The starting design is a 76-residue minibinder that lays its strands and a helix against a DUF1836 domain-containing protein from Limosilactobacillus.

Target sequence: MGIIRRQIRNATQELIMPRYDDLPRLGLYLEQVTRYLNQTFDGLAPLRISTGTVSSYVKRGLVGHSHQRRYDREQLAALIFVAACRRVATFDELRFLLQVQARNHDLAAAYDYFCARLEEDYQYVFGLRPDLAPIGTDDSDEKAALDKLLWMVSCQLYWQSYLDQARQNHNS

Starting design: MRASEIVEVLSYNVPRRRIRRASFPVWIGIRTRSGEEVVIYARARRRGDRLEAEIVEVPPESLRPLLGLRLTLELR

Predicted complex (target, then binder):
Amino acid sequence: MGIIRRQIRNATQELIMPRYDDLPRLGLYLEQVTRYLNQTFDGLAPLRISTGTVSSYVKRGLVGHSHQRRYDREQLAALIFVAACRRVATFDELRFLLQVQARNHDLAAAYDYFCARLEEDYQYVFGLRPDLAPIGTDDSDEKAALDKLLWMVSCQLYWQSYLDQARQNHNS
Amino acid sequence: MRASEIVEVLSYNVPRRRIRRASFPVWIGIRTRSGEEVVIYARARRRGDRLEAEIVEVPPESLRPLLGLRLTLELR
């Protein structure tokens, strides 16, 4: 394994996604939502998001409006998904995906699948695990497409990490 | 405001996988003396079968005196 890939692996923390039952049961204010998103993806600078961007997503109808200035677990889960995927999908694509998911009854299961798949993809792509664990037995077109989307998320993050590390090595 | 302004800890969730870290975030639902239910943000460390959590951020201005105070939470 060459020097850059080893440097990335050694600097990479395990990605740990909060599951639906881990999300705060009381609603969060907008600033708290933003902090929650950034703490979830701590160490992944490309995924850092501002309160202004989160506010824009809400105003543009990506998720429902707050209730008494607070966002519930369903809204937070949607925003975590958006924060993860926004570098590889457009706003309109993300809105469509969330609308399709809203027609399903089991948001918690869908969200937890997203978390598990992203964790496995990320750990494998970044070299923290030698193997990619299979998750679920669903053979739907929707799952197949989601698996590809989440794979792109991890690969895009890896490519960015490679470039950042290569620049650091070049400048030293 | 003093620590006595927290009447009840309503909820908190700690992902078991994150507890392996030296410190980690915990989001804690509390009820205040005025009856307000809010979430506060804390940094926690494991101490045996309990967590010591230091309050880092509170959303209402009236709760700023809680910053820096510590709570002991069960690992459940």

The binder's Trp27 rests among target Pro24, Leu28, Gln32, Arg35, Tyr36 and Gln39, while its Val39 meets target Leu26 and Leu28. Binder Arg17 and Glu57 form salt bridges with target Glu119 and Arg35, respectively. All structures and outcomes here are computed, and none comes from an experiment. Each variant changes binder residues in the running best and is compared with it.

Q: What happens with Pro15 to His and Glu37 to Tyr? Pro15 has no stable contact, while Glu37 touches target Leu26 and hydrogen-bonds through its backbone to target Arg70.

A: Predicted affinity falls. His15 reaches target Ile16, Met17 and Pro18, but Tyr37 keeps only the backbone bond. Lost packing against target Leu26 may contribute, though either change could be responsible.

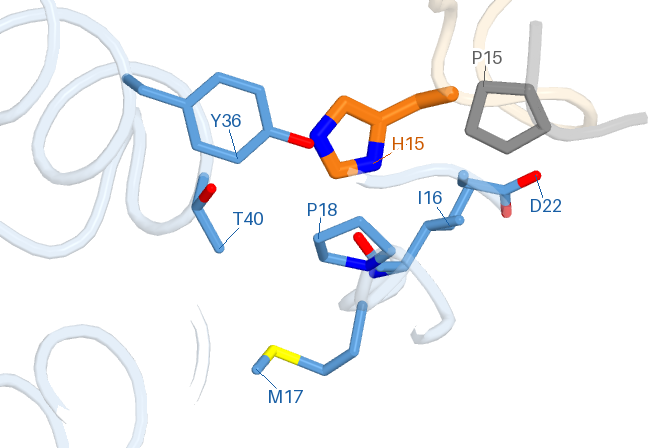
Pro15 to His near target Ile16, Met17 and Pro18, with the old side chain gray, the new orange and target residues blue. These views use one predicted model apiece and draw its polar contacts as dashes; only those that persist from model to model count as bonds in the text.

Q: How do Ser11 to Glu and Arg18 to Tyr fare? Ser11 lacks a regular partner, and Arg18 lies against target Ile16, bonding to its backbone.

A: The predicted effect is positive, and both are kept. Glu11 meets target Pro24 and Arg25 and hydrogen-bonds to the backbone of Arg25 and Leu26, while Tyr18 only grazes the target. A carboxylate suits backbone NH groups, but its share of the gain is unknown.

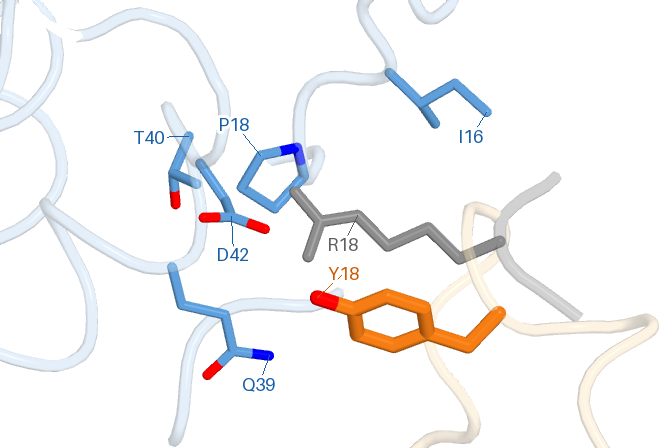
Arg18 to Tyr near target Ile16, Gln39 and Asp42.

Q: What about Glu11 to Trp with Val39 to Phe? Glu11 holds that target loop, and Val39 sits on target Leu26 and Leu28.

A: Predicted affinity falls sharply. Trp11 touches only target Arg25, without the backbone bonds, and Phe39 adds target Pro24. Two large rings may be more than this loop comfortably accommodates.

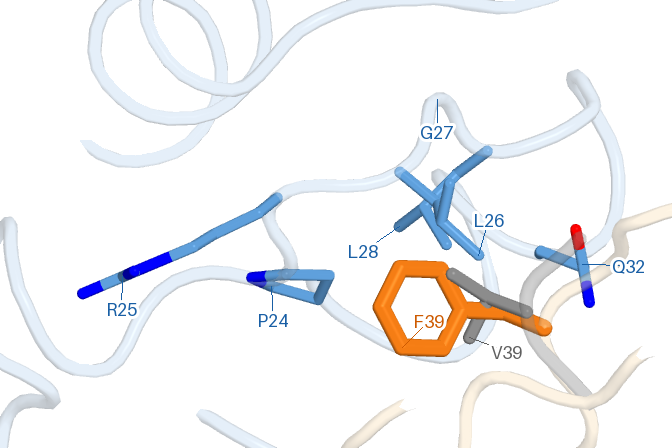
Val39 to Phe near target Pro24, Leu26 and Leu28.

Q: And if Val39 to Phe comes with Arg16 to Phe? Arg16 touches target Ile16, close to the similarly charged target Arg19.

A: Predicted affinity hardly moves, and neither is kept. Phe16 finds no lasting contact, while Phe39 again adds target Pro24. This suggests that the previous loss involved Trp11.

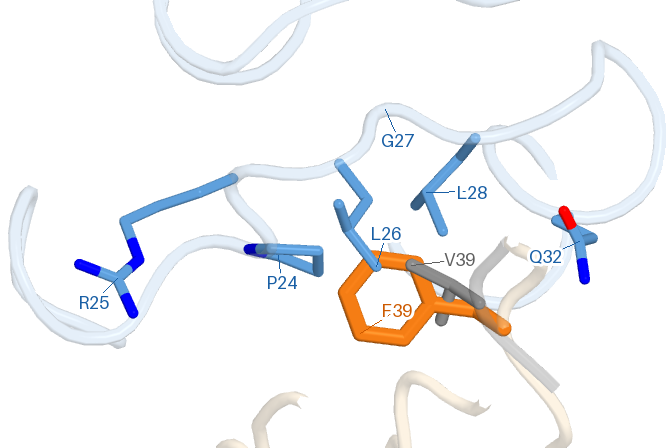
Val39 to Phe beside target Pro24, Leu26 and Gln32.

Q: What follows from Glu37 to Arg and Val39 to Leu, at two positions touching target Leu26?

A: The predicted effect is neutral, so the running best stands. Both keep their backbone bonds, to target Arg70 and Gln32 respectively, and Leu39 adds target Pro24. Such bonds need no particular side chain, which may explain the tolerance.

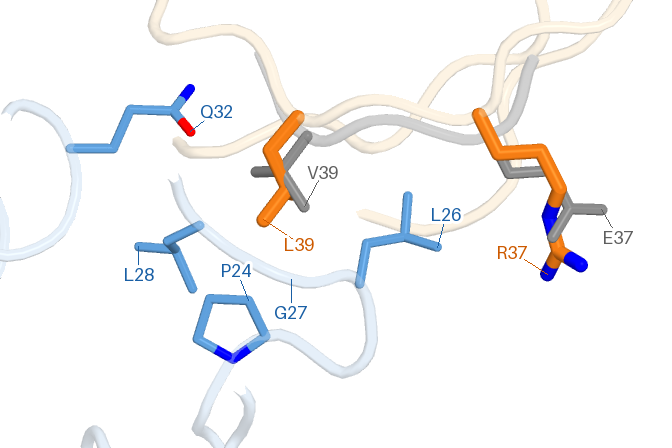
Val39 to Leu and Glu37 to Arg near target Pro24, Leu26 and Leu28.

Q: What do Asn13 to Ala and Glu74 to Pro do? Asn13 now only brushes target Asp21 and Asp22, and Glu74 has no stable target contact.

A: Predicted affinity rises, and both carry forward. Ala13 settles against target Asp22, while Pro74 stays out of the interface. A methyl group may fit this spot more neatly, although the proline could act through the binder's fold.

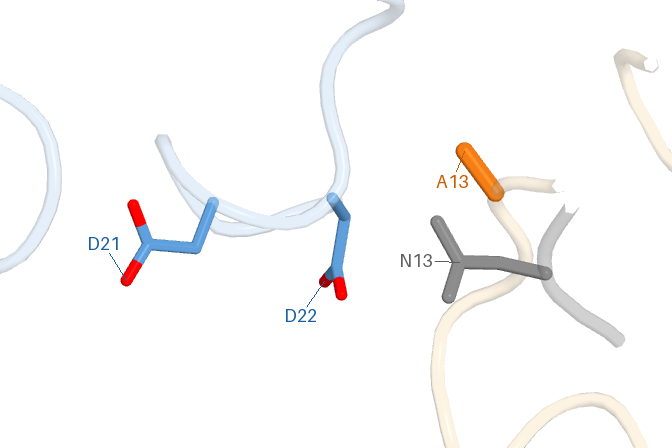
Asn13 to Ala near target Asp21 and Asp22.

Q: How about Ala13 to Leu and Val38 to Arg? Ala13 rests on target Asp22, and Val38 skims target Leu26, Tyr29 and Arg70.

A: This variant is far less likely to bind, by the model. Arg38 hydrogen-bonds to target Tyr29 but approaches target Arg70, and Leu13 still meets target Asp22. Repulsion between the arginines, or extra hydrophobic bulk beside the aspartate, could be the cause.

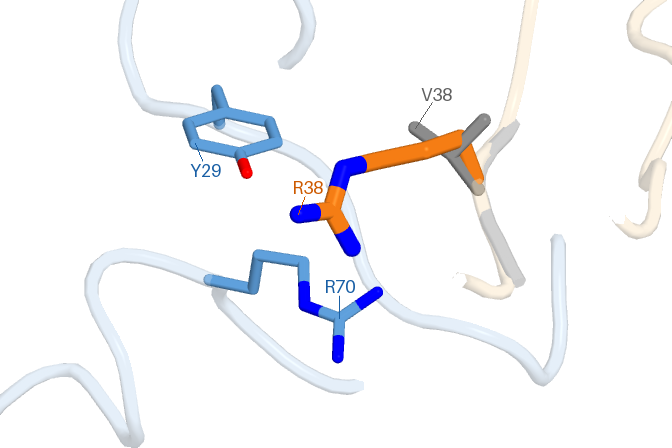
Val38 to Arg near target Tyr29 and Arg70.

Q: What comes of Glu11 to Met and Trp27 to Leu? Glu11 bonds to the target's loop backbone, while Trp27 spans target Leu28, Gln32, Arg35, Tyr36 and Gln39.

A: The predicted effect is negative. Met11 touches target Pro24 and Leu26 without hydrogen bonds, and Leu27 retains only target Leu28 and Tyr36. Leucine probably covers too little of this surface, though both changes may matter.

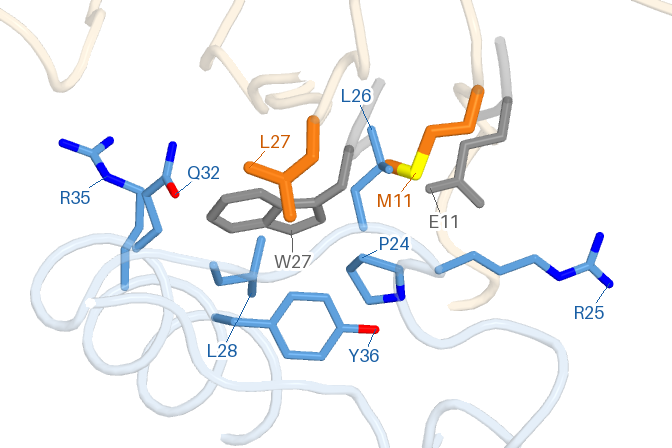
Trp27 to Leu and Glu11 to Met near target Pro24, Leu26, Leu28 and Tyr36.

Q: What happens with Arg17 to Glu and Ile40 to Ala? Arg17 touches target Ile16 and pairs with target Glu14 and Glu119, while Ile40 scarcely reaches target Gln32.

A: Predicted affinity is about level, and neither is adopted. Glu17 keeps only target Ile16, and Ala40 has no partner. Arg17 also lies near target Arg19 and Arg129, so relieving that repulsion may offset the lost salt bridges.

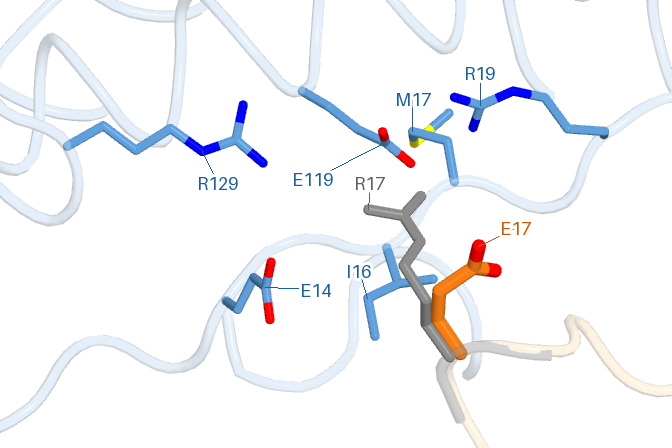
Arg17 to Glu near target Glu14, Ile16, Arg19 and Glu119.

Q: How do Tyr41 to His and Glu57 to Asp fare? Both old residues lean on target Arg35, Glu57 with a salt bridge.

A: By the model, this variant is more likely to bind, and it becomes the running best. Those contacts survive, and His41 adds packing and a hydrogen bond with target Gln39. The shorter polar side chains may together suit this helix face better.

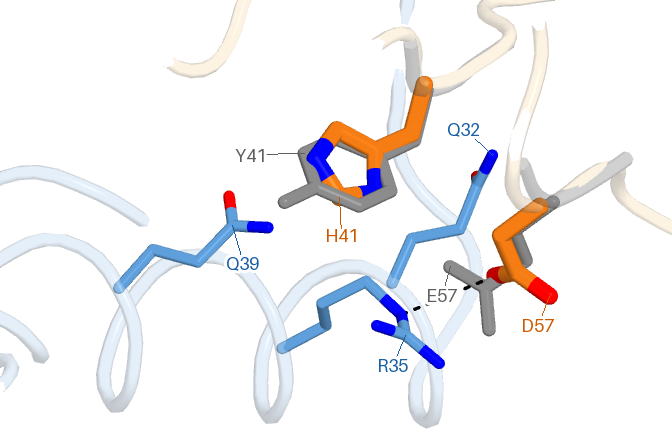
Tyr41 to His and Glu57 to Asp near target Gln32, Arg35 and Gln39.

Q: What about Glu36 to Tyr and Asp57 to Ser? Glu36 grazes target Tyr29 and Arg70, and Asp57 pairs with target Arg35.

A: The prediction is essentially unchanged, and the running best stays. Tyr36 makes no lasting contact, while Ser57 touches target Arg35 without a salt bridge. That charge pair appears dispensable.

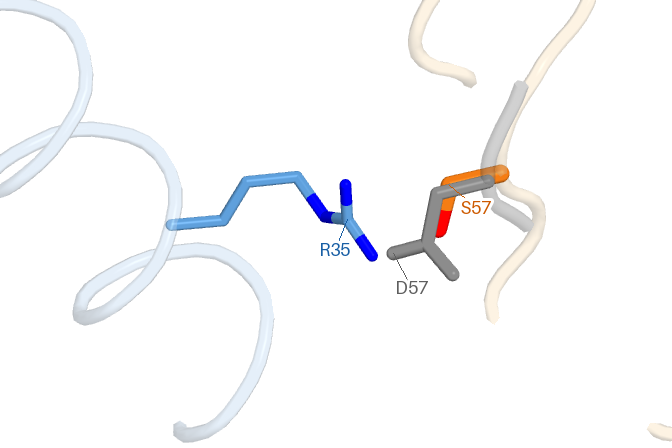
Asp57 to Ser beside target Arg35.

Q: What do Arg17 to Lys and Val38 to Glu do? Arg17 contacts target Ile16 and Glu119, and Val38 lightly brushes target Leu26 and Arg70.

A: Predicted affinity falls. Lys17 trades its salt bridge for bonds to the backbone of target Gln39 and Thr40, while Glu38 bonds to target Tyr29 and Arg70. Binder Pro15 and Tyr18 lose their packing, suggesting a shift that outweighs the new bonds.

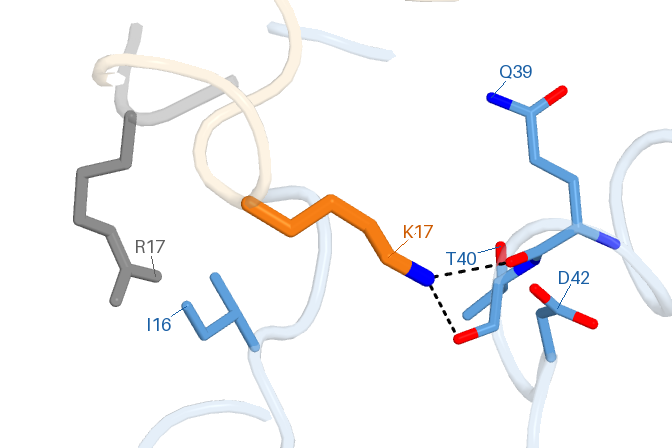
Arg17 to Lys near target Ile16, Gln39 and Thr40, with the old binder overlaid on the new pose.

Q: What follows from Glu11 to Ser and Arg20 to Glu? Glu11 bonds to the backbone of target Arg25, and Arg20 pairs with target Glu14.

A: The predicted effect is neutral, and neither is kept. Both new residues lose regular contact with the target, so the old interactions may contribute little here.

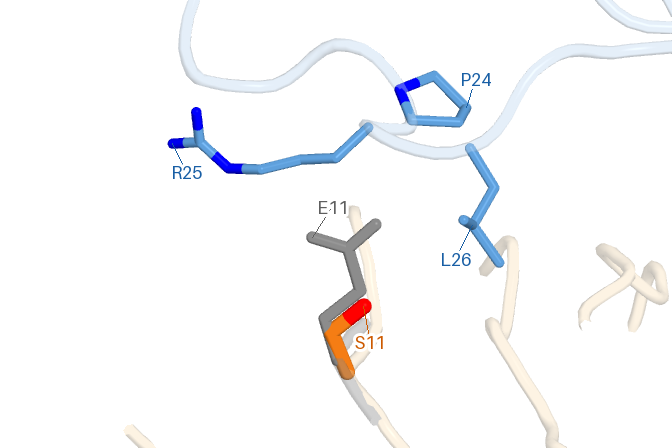
Glu11 to Ser near target Pro24, Arg25 and Leu26.

Q: How about Trp27 to His with Val39 to Phe? Trp27 covers target Pro24, Leu28, Gln32, Arg35 and Tyr36, and Val39 meets target Pro24, Leu26 and Leu28.

A: The predicted effect is strongly negative. Phe39 preserves the valine's contacts, but His27 keeps only target Tyr36 and the hydrogen bond to target Gln39. That bond apparently cannot replace the indole's broad packing.

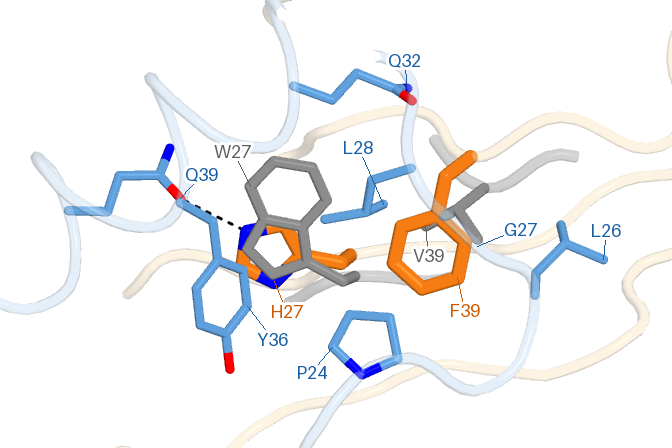
Val39 to Phe and Trp27 to His near target Leu28, Tyr36 and Gln39.

Q: What comes of Pro25 to Gln and Trp27 to Ala? Pro25 rests on target Gln39, and Trp27 covers the same patch as before.

A: Binding is less likely, by the model. Gln25 adds a hydrogen bond to target Arg35, but Ala27 touches only target Tyr36, and binder His41 loses its bond to target Gln39. The missing ring is again a plausible cause.

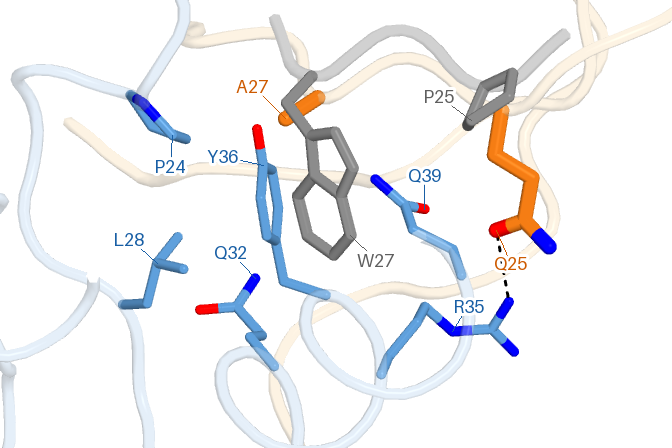
Trp27 to Ala and Pro25 to Gln near target Arg35, Tyr36 and Gln39.

Q: What happens with Val14 to Gly and Asp57 to Ser? Val14 hardly touches target Asp22, while Asp57 pairs with target Arg35.

A: Predicted affinity holds steady, leaving the running best in place. Gly14 bonds backbone to backbone with target Asp22, and Ser57 hydrogen-bonds to target Arg35. A small polar residue seems sufficient beside that arginine.

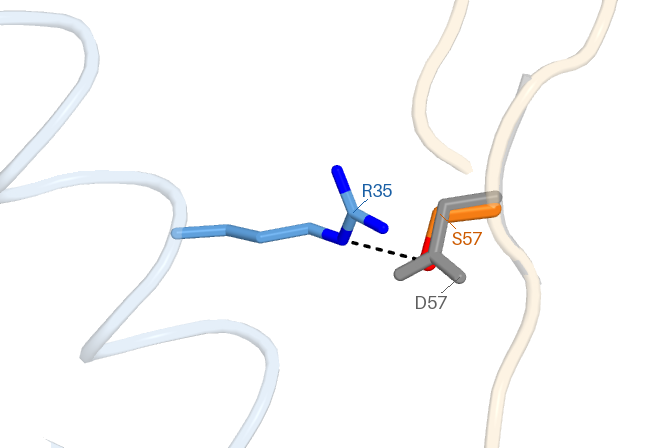
Asp57 to Ser next to target Arg35.

Q: How do Arg17 to Gln and Glu37 to Asn fare? Arg17 contacts target Ile16 and Glu119, and Glu37 contacts target Leu26 and Arg70.

A: Predicted affinity falls steeply. Asn37 keeps both contacts, Gln17 loses the salt bridge, and binder Pro15 and Tyr18 lose their packing. Since the Glu17 variant tolerates losing that bridge, the neighbours' disengagement is the likelier explanation.

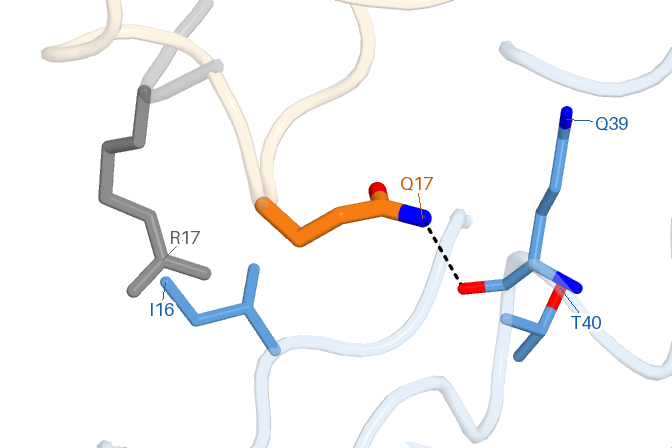
Arg17 to Gln near target Ile16, Gln39 and Thr40, with the old binder overlaid on the new pose.

Q: What about Val14 to Tyr and Pro60 to His? Val14 skims target Asp22, and Pro60 lies against target Tyr29.

A: Predicted affinity rises, and both are kept. His60 adds a hydrogen bond to target Tyr29 while still packing against it, and Tyr14 remains marginal. The new bond may help, as may added packing by binder Pro15 and Trp27.

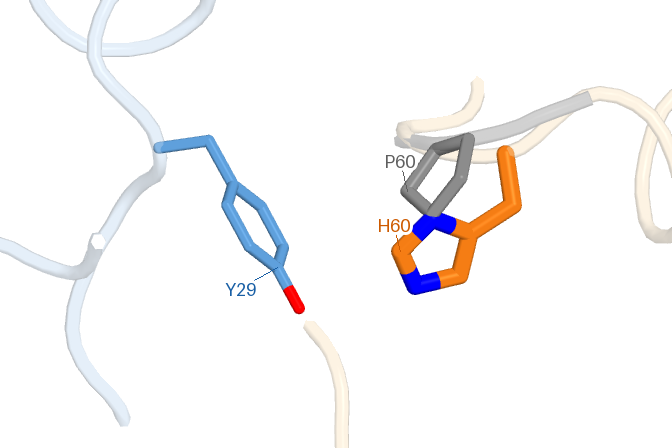
Pro60 to His beside target Tyr29.

That variant is the best overall, with a confidently modelled interface and predicted affinity far above the start. It carries Glu11, Ala13, Tyr14, Tyr18, His41, Asp57, His60 and Pro74.

Final design: MRASEIVEVLEYAYPRRYIRRASFPVWIGIRTRSGEEVVIHARARRRGDRLEAEIVDVPHESLRPLLGLRLTLPLR

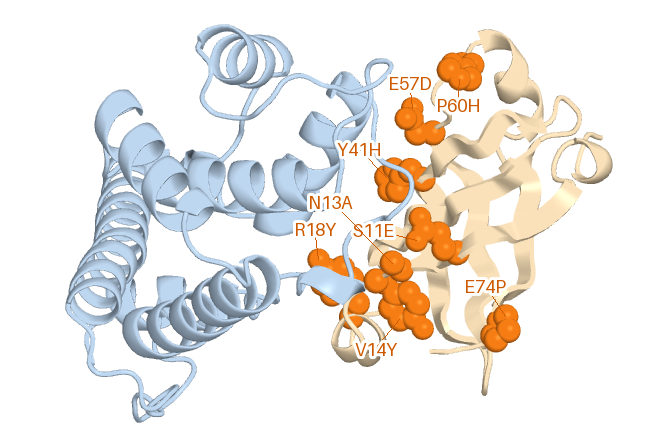
The final complex, with the target pale blue, the binder pale orange and side chains differing from the start as orange spheres.

The predictions favor a binder centred on Trp27, with a hydrophobic residue at position 39 against target Leu26 and Leu28, and backbone bonds from positions 37 and 39. Around that core, they favor histidines at binder positions 41 and 60, bonding to target Gln39 and Tyr29, a short polar residue at 57 and a small one at 13. Glutamate suits binder position 11, though serine appears tolerated.

They disfavor shrinking binder Trp27, placing a bulky hydrophobic residue at 11 or either charge at 38, and loosening binder Pro15 and Tyr18 from the target. Because the changes come in pairs, each single-position preference remains an inference.